User: My target is the endoribonuclease YbeY from Bacillus anthracis.

Target sequence: MSLLIDFIDETEEVKEEYVNLIREILGKAAQMEKIEDGAELSVTFVDNERIREINRDYRDKDQPTDVISFAMEEMGEGEMEIVGVEMPRMLGDLIISIPRAKEQAEEYGHSFDRELGFLALHGFLHLLGYDHMTEEDEKEMFGRQKEILEAFGLGR

Starting minibinder: MKFLKRAEPYPSNAFKLQIRELDEQYEERLAKLSSEKDRKELEEFFEEAFQYYHGEHLRALERNKKRN

Backbone model:
Amino acid sequence: MSLLIDFIDETEEVKEEYVNLIREILGKAAQMEKIEDGAELSVTFVDNERIREINRDYRDKDQPTDVISFAMEEMGEGEMEIVGVEMPRMLGDLIISIPRAKEQAEEYGHSFDRELGFLALHGFLHLLGYDHMTEEDEKEMFGRQKEILEAFGLGR
Amino acid sequence: MKFLKRAEPYPSNAFKLQIRELDEQYEERLAKLSSEKDRKELEEFFEEAFQYYHGEHLRALERNKKRN
């Protein structure tokens, strides 16, 4: 498995064990979605103020949120490459609010690692194009998330 | 790094990683050239590549605004 993830922790609060958990969860998800070796993404952990700024400035939503996905790929477009430059496949960014994830874990009765794993996985599937879905597609996405989380002992 | 500095104002670390890779390839190939003409041609080629990826990033930002 060779999904390449660049982690940036702006909060300086995220223990390495949580970083490793996310790496494993997203690696499994990439395998199940048949993403080729060497695909890349970044995961950035931020506070509520920072994610609100990003949400406002780049999504026109002046409010905090739990996770933002910036998908770099569009289905069926952006396929042309510049001849003479070979670039890795870049999936995009996941930006996760740690304080919001802690709040949600408490509100929903989940462990923090369960909530963090869910937010990362959910955001990753959105990067891959699991947006704008029918009700049936949404059920399939939810089923995939549950299956993967259960494999890591995070089903509930 | 010649191009990465121009990517720094954007919040996307994915874009910065992409441009860092572009810079690394530029520097590696530039180091193999001694002719001023060849070095200038390489610089112009990589400037075009930067503009392509920068344009793709701007389009991605617009797509992400419309998804909600």
């Amino acid at each position: 498995m060779s999904l390449l993830i660049d982690f940036i922790d702006e909060t300086e609060e995220v223990k390495e064990e949580y970083v490793n958990l996310i790496r494993e969860i997203l690696g499994k998800a990439a395998q199940m979605e048949k993403i080729e070796d060497g695909a890349e993404l970044s995961v950035t952990f931020v506070d509520n103020e920072r994610i609100r700024e990003i949400n406002r400035d780049y999504r026109d939503k002046d409010q905090p949120t739990d996770v933002i996905s910036f998908a770099m790929e569009e289905m069926g477009e952006g396929e042309m490459e510049i001849v003479g430059v070979e670039m890795p496949r870049m999936l995009g960014d996941l930006i996760i609010s740690i304080p919001r994830a802690k709040e949600q874990a408490e509100e929903y009765g989940h462990s923090f690692d369960r909530e963090l794993g869910f937010l990362a996985l959910h955001g990753f599937l959105h990067l891959l194009g699991y947006d704008h879905m029918t009700e049936e597609d949404e059920k399939e996405m939810f089923g995939r998330q549950k299956e993967i989380l259960e494999a890591f002992g995070l089903g509930r | 790094m010649k191009f990465l500095k121009r990517a720094e104002p954007y919040p996307s670390n994915a874009f910065k990683l992409q441009i860092r890779e572009l810079d690394e390839q530029y520097e590696e190939r530039l180091a193999k050239l001694s002719s001023e003409k060849d070095r200038k041609e390489l610089e112009e080629f990589f400037e075009e590549a930067f503009q392509y990826y920068h344009g793709e990033h701007l389009r991605a930002l617009e797509r992400n605004k419309k998804r909600n």

Where does the binder sit?

Model: It covers target strands bearing Glu40, Phe70 and Asp93, a helix bearing Tyr58, and a largely hydrophobic loop from Ile82 to Met90. All structures and outcomes here come from computation, not experiment. Each variant edits the incumbent, the best binder so far.

User: In the binder, Ser12 hydrogen-bonds to target Asp93, Asn64 contacts target Phe70 and Ala71, and Asn68 hydrogen-bonds to target Lys61. Does S12D+N64F+N68D weaken or strengthen binding?

Model: Neither; predicted binding is steady. Phe64 packs against target Tyr58 and Phe70, and Asp68 pairs with target Arg59 and Lys61. Repulsion between Asp12 and target Asp93 may offset those gains.

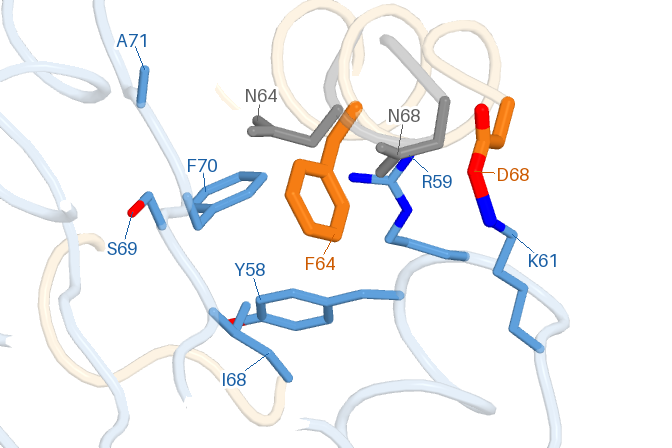
N64F+N68D near target Tyr58, Lys61 and Phe70, with old side chains gray, new ones orange and target residues blue. Only one of the repeated predictions is pictured each time, with dashes for its possible hydrogen bonds; the text follows the consensus of the predictions, so the two can differ.

User: Binder Gln25 hydrogen-bonds to the target's Glu86 backbone, and Arg63 pairs with target Glu74. Is complex formation favoured or disfavoured by Q25I+R63N?

Model: Neither, in the model. Ile25 only grazes the target loop and Asn63 has no lasting partner, so the old contacts seem dispensable here.

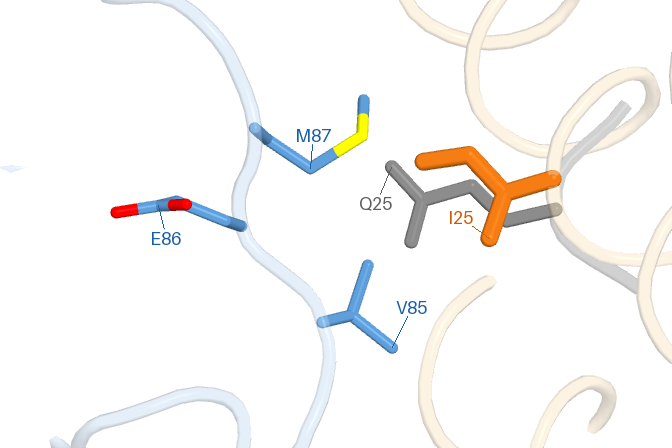
Q25I beside target Val85, Glu86 and Met87.

User: Binder Phe15 brushes target Met72, while Arg67 engages target His126 and Asp131. Is binding preserved in the F15I+R67N variant?

Model: No, predicted binding is reduced. Neither replacement keeps hold of the target. Losing arginine's salt bridge may matter, but its effect is not isolated.

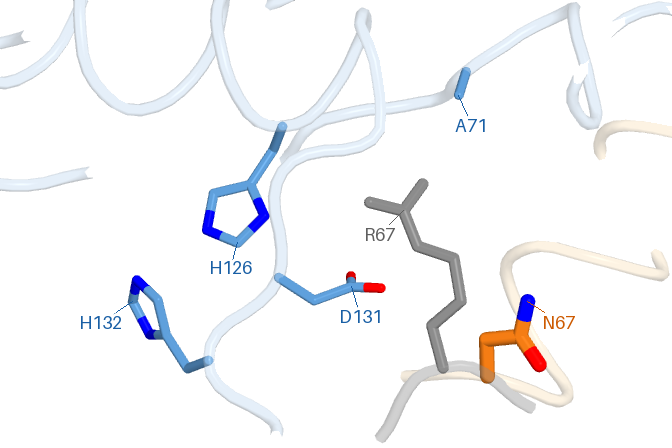
R67N with target His126 and Asp131.

User: Binder Pro9 has no regular target partner, and Gln18 rests on target Met87. Is P9Y+Q18D worth synthesizing for tighter binding?

Model: Probably not; computed binding looks unchanged. Tyr9 finds no partner either, and Asp18 lies against target Met87 and Met90, which offer its charge no complement.

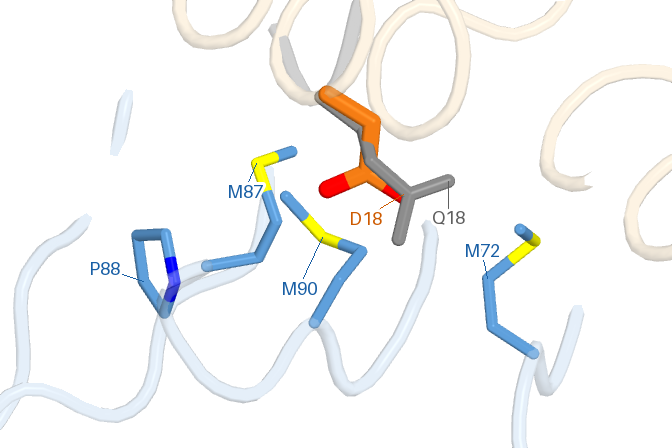
Q18D near target Met87 and Met90.

User: Binder Leu22 sits against target Met87, and Tyr52 against target Ile82. Would L22K+Y52L be considered affinity-maturing?

Model: No, it sharply erodes predicted affinity. The binder can no longer be placed reliably, so contacts cannot explain why. Adding charge and removing a ring may disrupt how its helices hold the hydrophobic loop.

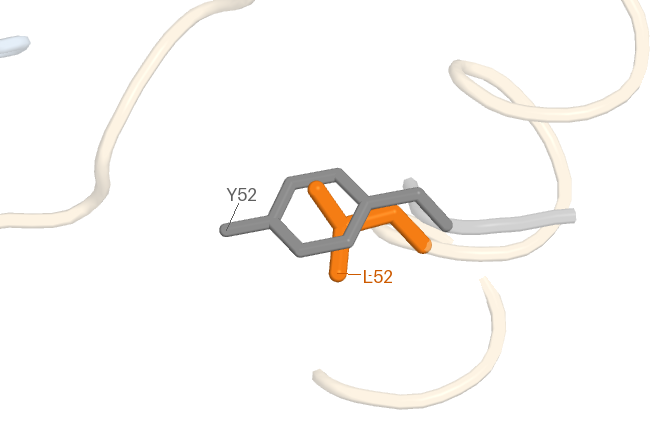
Y52L, with the old binder overlaid on the new pose.

User: Binder loop residue Pro11 touches target Tyr58, and Glu21 in helix 2 touches target Met87. Does P11K+E21Q weaken or strengthen binding?

Model: It strengthens predicted binding, and this variant becomes the incumbent. Lys11 lies along target Ile54 and Tyr58 and forms a salt bridge with Asp57, despite nearby Arg50. Gln21 hydrogen-bonds to target Glu40, plausibly suiting that acid better than glutamate does. Either edit could be responsible.

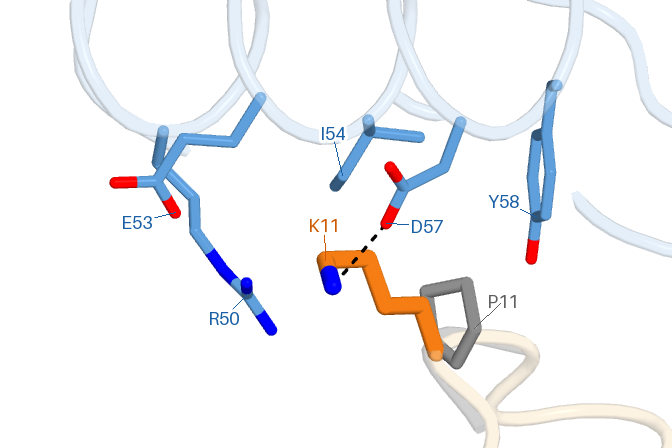
P11K beside target Ile54, Asp57 and Tyr58.

User: Binder Gln25 and Asn64 hydrogen-bond to the target backbone at Glu86 and Ala71, respectively. Is complex formation favoured or disfavoured by Q25E+N64W?

Model: Disfavoured, by prediction. Trp64 spreads over target Tyr58, Arg59, Ile68 and Phe70, but Glu25 disengages. An acid near target Glu86 may be unwelcome, or tryptophan may be too bulky.

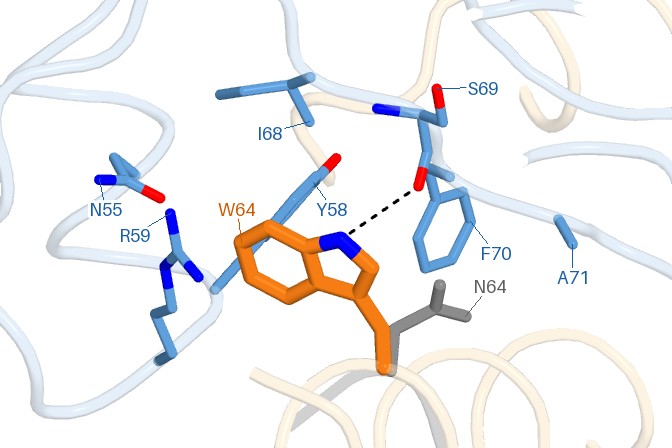
N64W among target Tyr58, Arg59, Ile68 and Phe70.

User: In binder helix 3, His57 and Ala60 both touch target Phe70, and Ala60 also meets target Met72. Is binding preserved with H57Y+A60L?

Model: No, modelled binding is greatly reduced. Tyr57 hydrogen-bonds to target Tyr58 and Leu60 stays on Phe70, but binder Lys11 loses packing on the target helix. Larger side chains may push this face out of position.

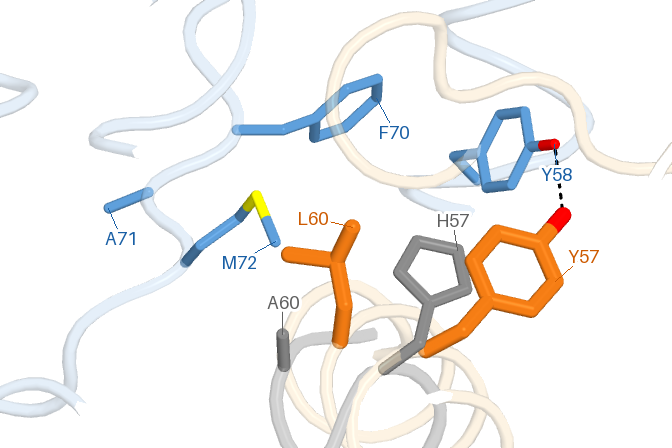
H57Y+A60L near target Tyr58, Phe70 and Met72.

User: Binder Lys11 pairs with target Asp57, and Leu17 touches target Asp6 and Met90. Is K11L+L17R worth making for tighter binding?

Model: Probably not; predicted binding stays level. Leu11 keeps the packing on the target helix, while Arg17 pairs with target Glu40. One salt bridge may simply replace another.

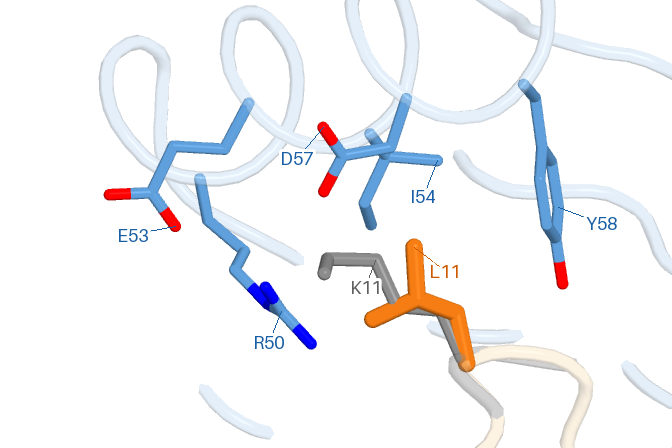
K11L beside target Ile54, Asp57 and Tyr58.

User: Neither Met1 nor Glu56 of the binder has a lasting target contact. Would M1Q+E56R count as affinity-maturing?

Model: Yes, predicted affinity rises slightly, and both edits carry forward. Gln1 remains unengaged, while Arg56 forms a salt bridge with target Glu79. Reversing the charge beside this acidic loop is the likelier contributor.

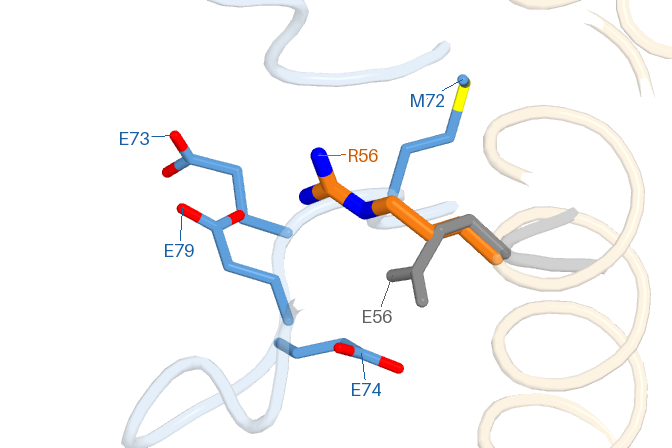
E56R near target Glu73, Glu74 and Glu79.

User: Binder Ser12 hydrogen-bonds to target Tyr58 and Asp93, Phe45 covers target Ile82 and Val85, and Asn64 meets target Phe70. Does S12W+F45Q+N64M weaken or strengthen binding?

Model: Neither; it is expected to hold steady. Trp12 and Met64 both pack against target Tyr58 and Phe70. Gln45 trades some packing for a hydrogen bond to the target's Val83 backbone, and binder Lys11 loses its salt bridge, so gains and losses may cancel.

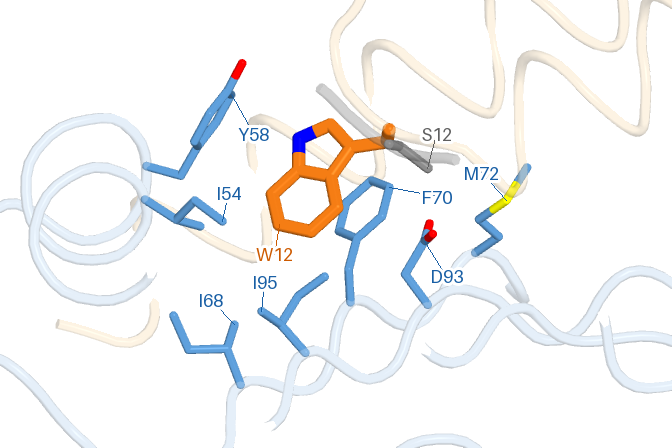
S12W among target Tyr58, Phe70, Asp93 and Ile95.

User: Binder Gln25 bonds to target Glu86, Phe46 skims target Val85, and Asn64 bonds to target Ala71. Is complex formation favoured or disfavoured by Q25N+F46Y+N64V?

Model: Strongly disfavoured in the model. Asn25 keeps its hydrogen bond and Tyr46 settles against Val85, while Val64 touches target Arg59 and Phe70 without the Ala71 bond. Contacts alone explain little, though valine and asparagine are both poor helix formers.

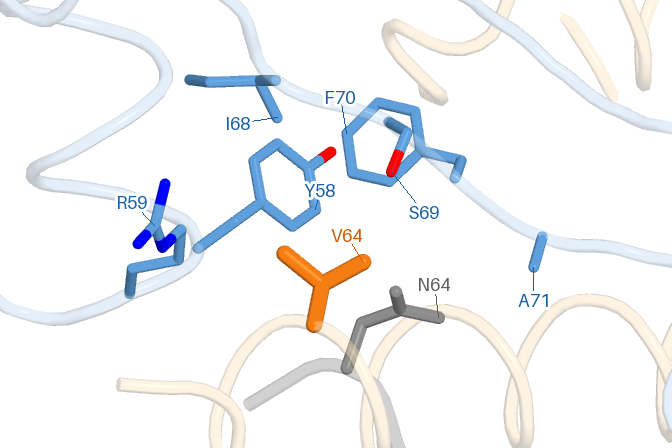
N64V near target Arg59, Phe70 and Ala71.

User: Binder Gln21 hydrogen-bonds to target Glu40, and Arg67 now only brushes target Ala71 and His126. Is binding preserved with Q21K+R67K?

Model: Preserved and slightly improved, by prediction, making this the incumbent. Lys21 forms a salt bridge with Glu40 while keeping the packing against target Met87 and Pro88. That probably matters more than Lys67, which just grazes target Asp131.

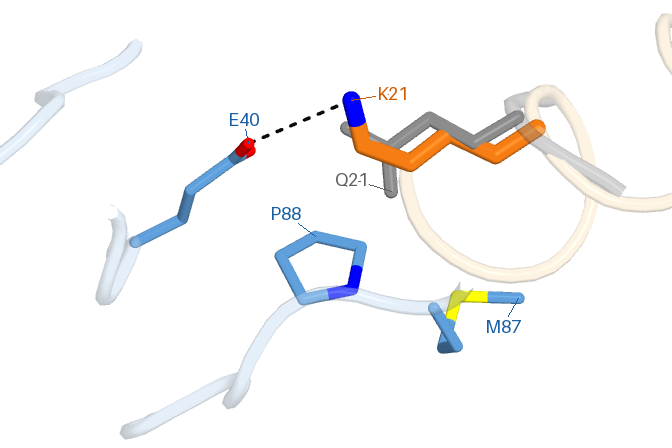
Q21K beside target Glu40, Met87 and Pro88.

User: Binder Ala60 and Asn64 both rest on target Phe70. Is A60Y+N64R worth synthesizing for tighter binding?

Model: No, it is predicted to bind far worse. Tyr60 reaches target Ala71 and Glu73, but Arg64 brings positive charge beside target Arg59. Repulsion there, or crowding at binder position 60, could outweigh the added contacts.

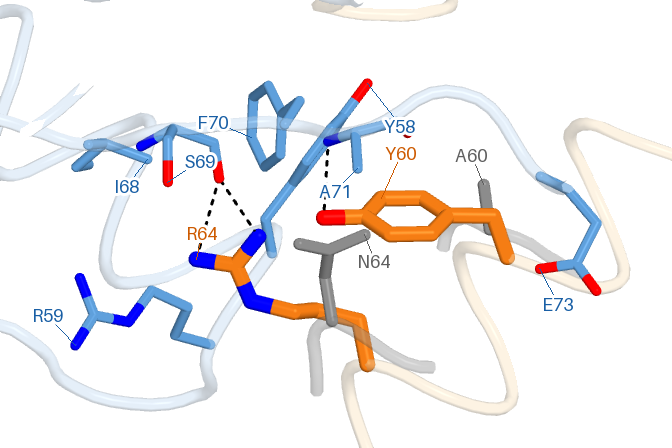
A60Y+N64R near target Arg59, Phe70 and Glu73.

User: Binder Leu22 now touches target Val85, and Tyr53 touches target Ile82 and Met87. Would L22I+Y53F mature affinity?

Model: No, computed affinity stays flat. Ile22 meets target Met87, and Phe53 meets target Met80 and Met87. The loop seems to accept similar hydrophobic side chains.

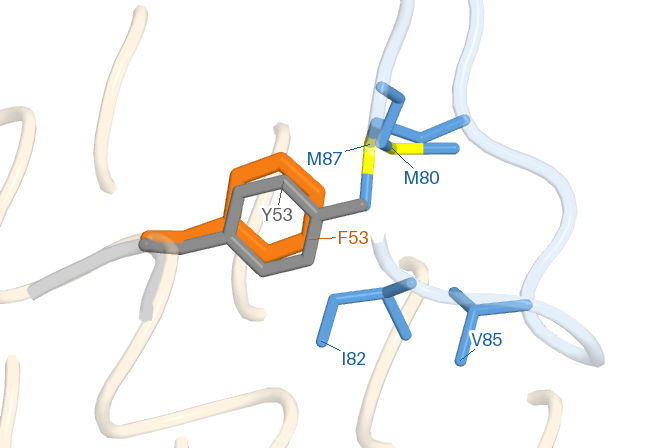
Y53F among target Met80, Ile82 and Met87.

User: Binder Lys21 pairs with target Glu40, the binder's own Arg59 pairs with target Glu74, and Asn64 contacts target Phe70 and Ala71. Does K21Y+R59K+N64M weaken or strengthen binding?

Model: It strengthens modelled binding, and all three edits are kept. Tyr21 hydrogen-bonds to Glu40 and packs against it and target Met87 and Pro88. Flexible Met64 fits against target Tyr58, Arg59 and Phe70, while Lys59 disengages. Better packing may outweigh the lost salt bridges, though N64M also appears in a variant with no gain, so credit is uncertain.

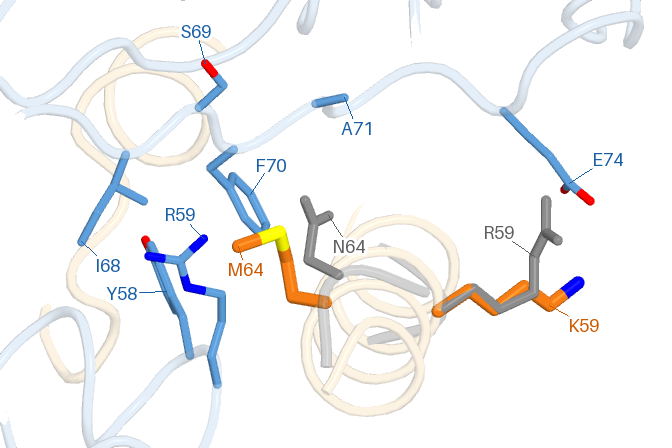
R59K+N64M with target Tyr58, Arg59, Phe70 and Glu74.

User: Binder Gln25 bonds to target Glu86, while Lys65 hydrogen-bonds to target Asp57 and Tyr58 and pairs with Asp60. Is binding preserved with Q25F+K65R?

Model: No, it is predicted to fall. Phe25 lies along target Val85 to Met87 without the hydrogen bond, and Arg65 keeps only the Asp57 bond. Since the Ile25 variant tolerates losing the Glu86 bond, ring bulk or the losses at binder position 65 seem likelier causes.

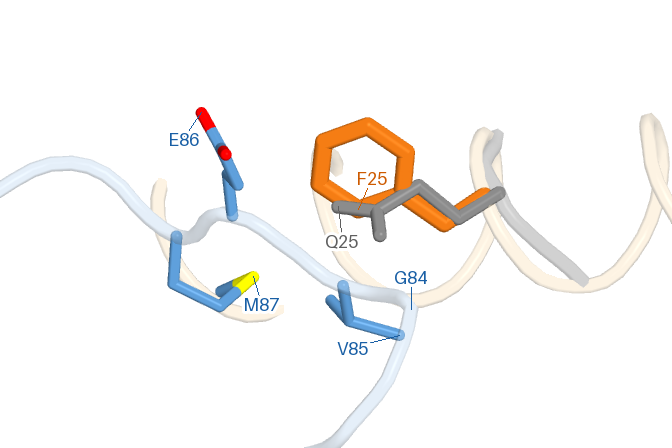
Q25F beside target Val85, Glu86 and Met87.

User: Which design is best overall?

Model: The incumbent, carrying M1Q+P11K+E21Y+E56R+R59K+N64M+R67K. It is predicted to bind far better than the start, with a confidently modelled interface.

Final sequence: QKFLKRAEPYKSNAFKLQIRYLDEQYEERLAKLSSEKDRKELEEFFEEAFQYYHGRHLKALERMKKKN

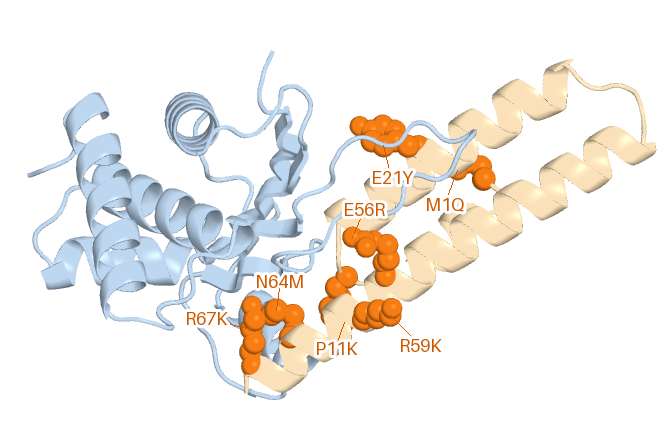
The final complex, with the target pale blue, the binder pale orange and side chains that differ from the start as orange spheres.

User: What does this target want from a binder?

Model: The predictions favour hydrophobic packing bordered by matched polar groups, although no edit is tested alone. Binder Ser12, Asn13 and Ala14 hydrogen-bond to target Asp93. Nonpolar or aromatic side chains at binder positions 17, 22, 45, 52 and 53 hold the hydrophobic loop, while binder His57, Ala60, Leu61 and Met64 surround target Phe70.

The favoured designs put lysine at binder position 11 along the target helix, arginine at 56 facing target Glu79, and a hydrogen-bond donor at 21 that reaches target Glu40 while packing on Met87, with tyrosine in the best design.

The predictions caution against enlarging binder Ala60, placing arginine, valine or tryptophan at 64, or combining a charge at 22 with loss of the ring at 52. They also favour keeping binder Phe15, Gln25 and Lys65, and a basic residue at 67. Extra contacts alone do not reliably improve predicted binding.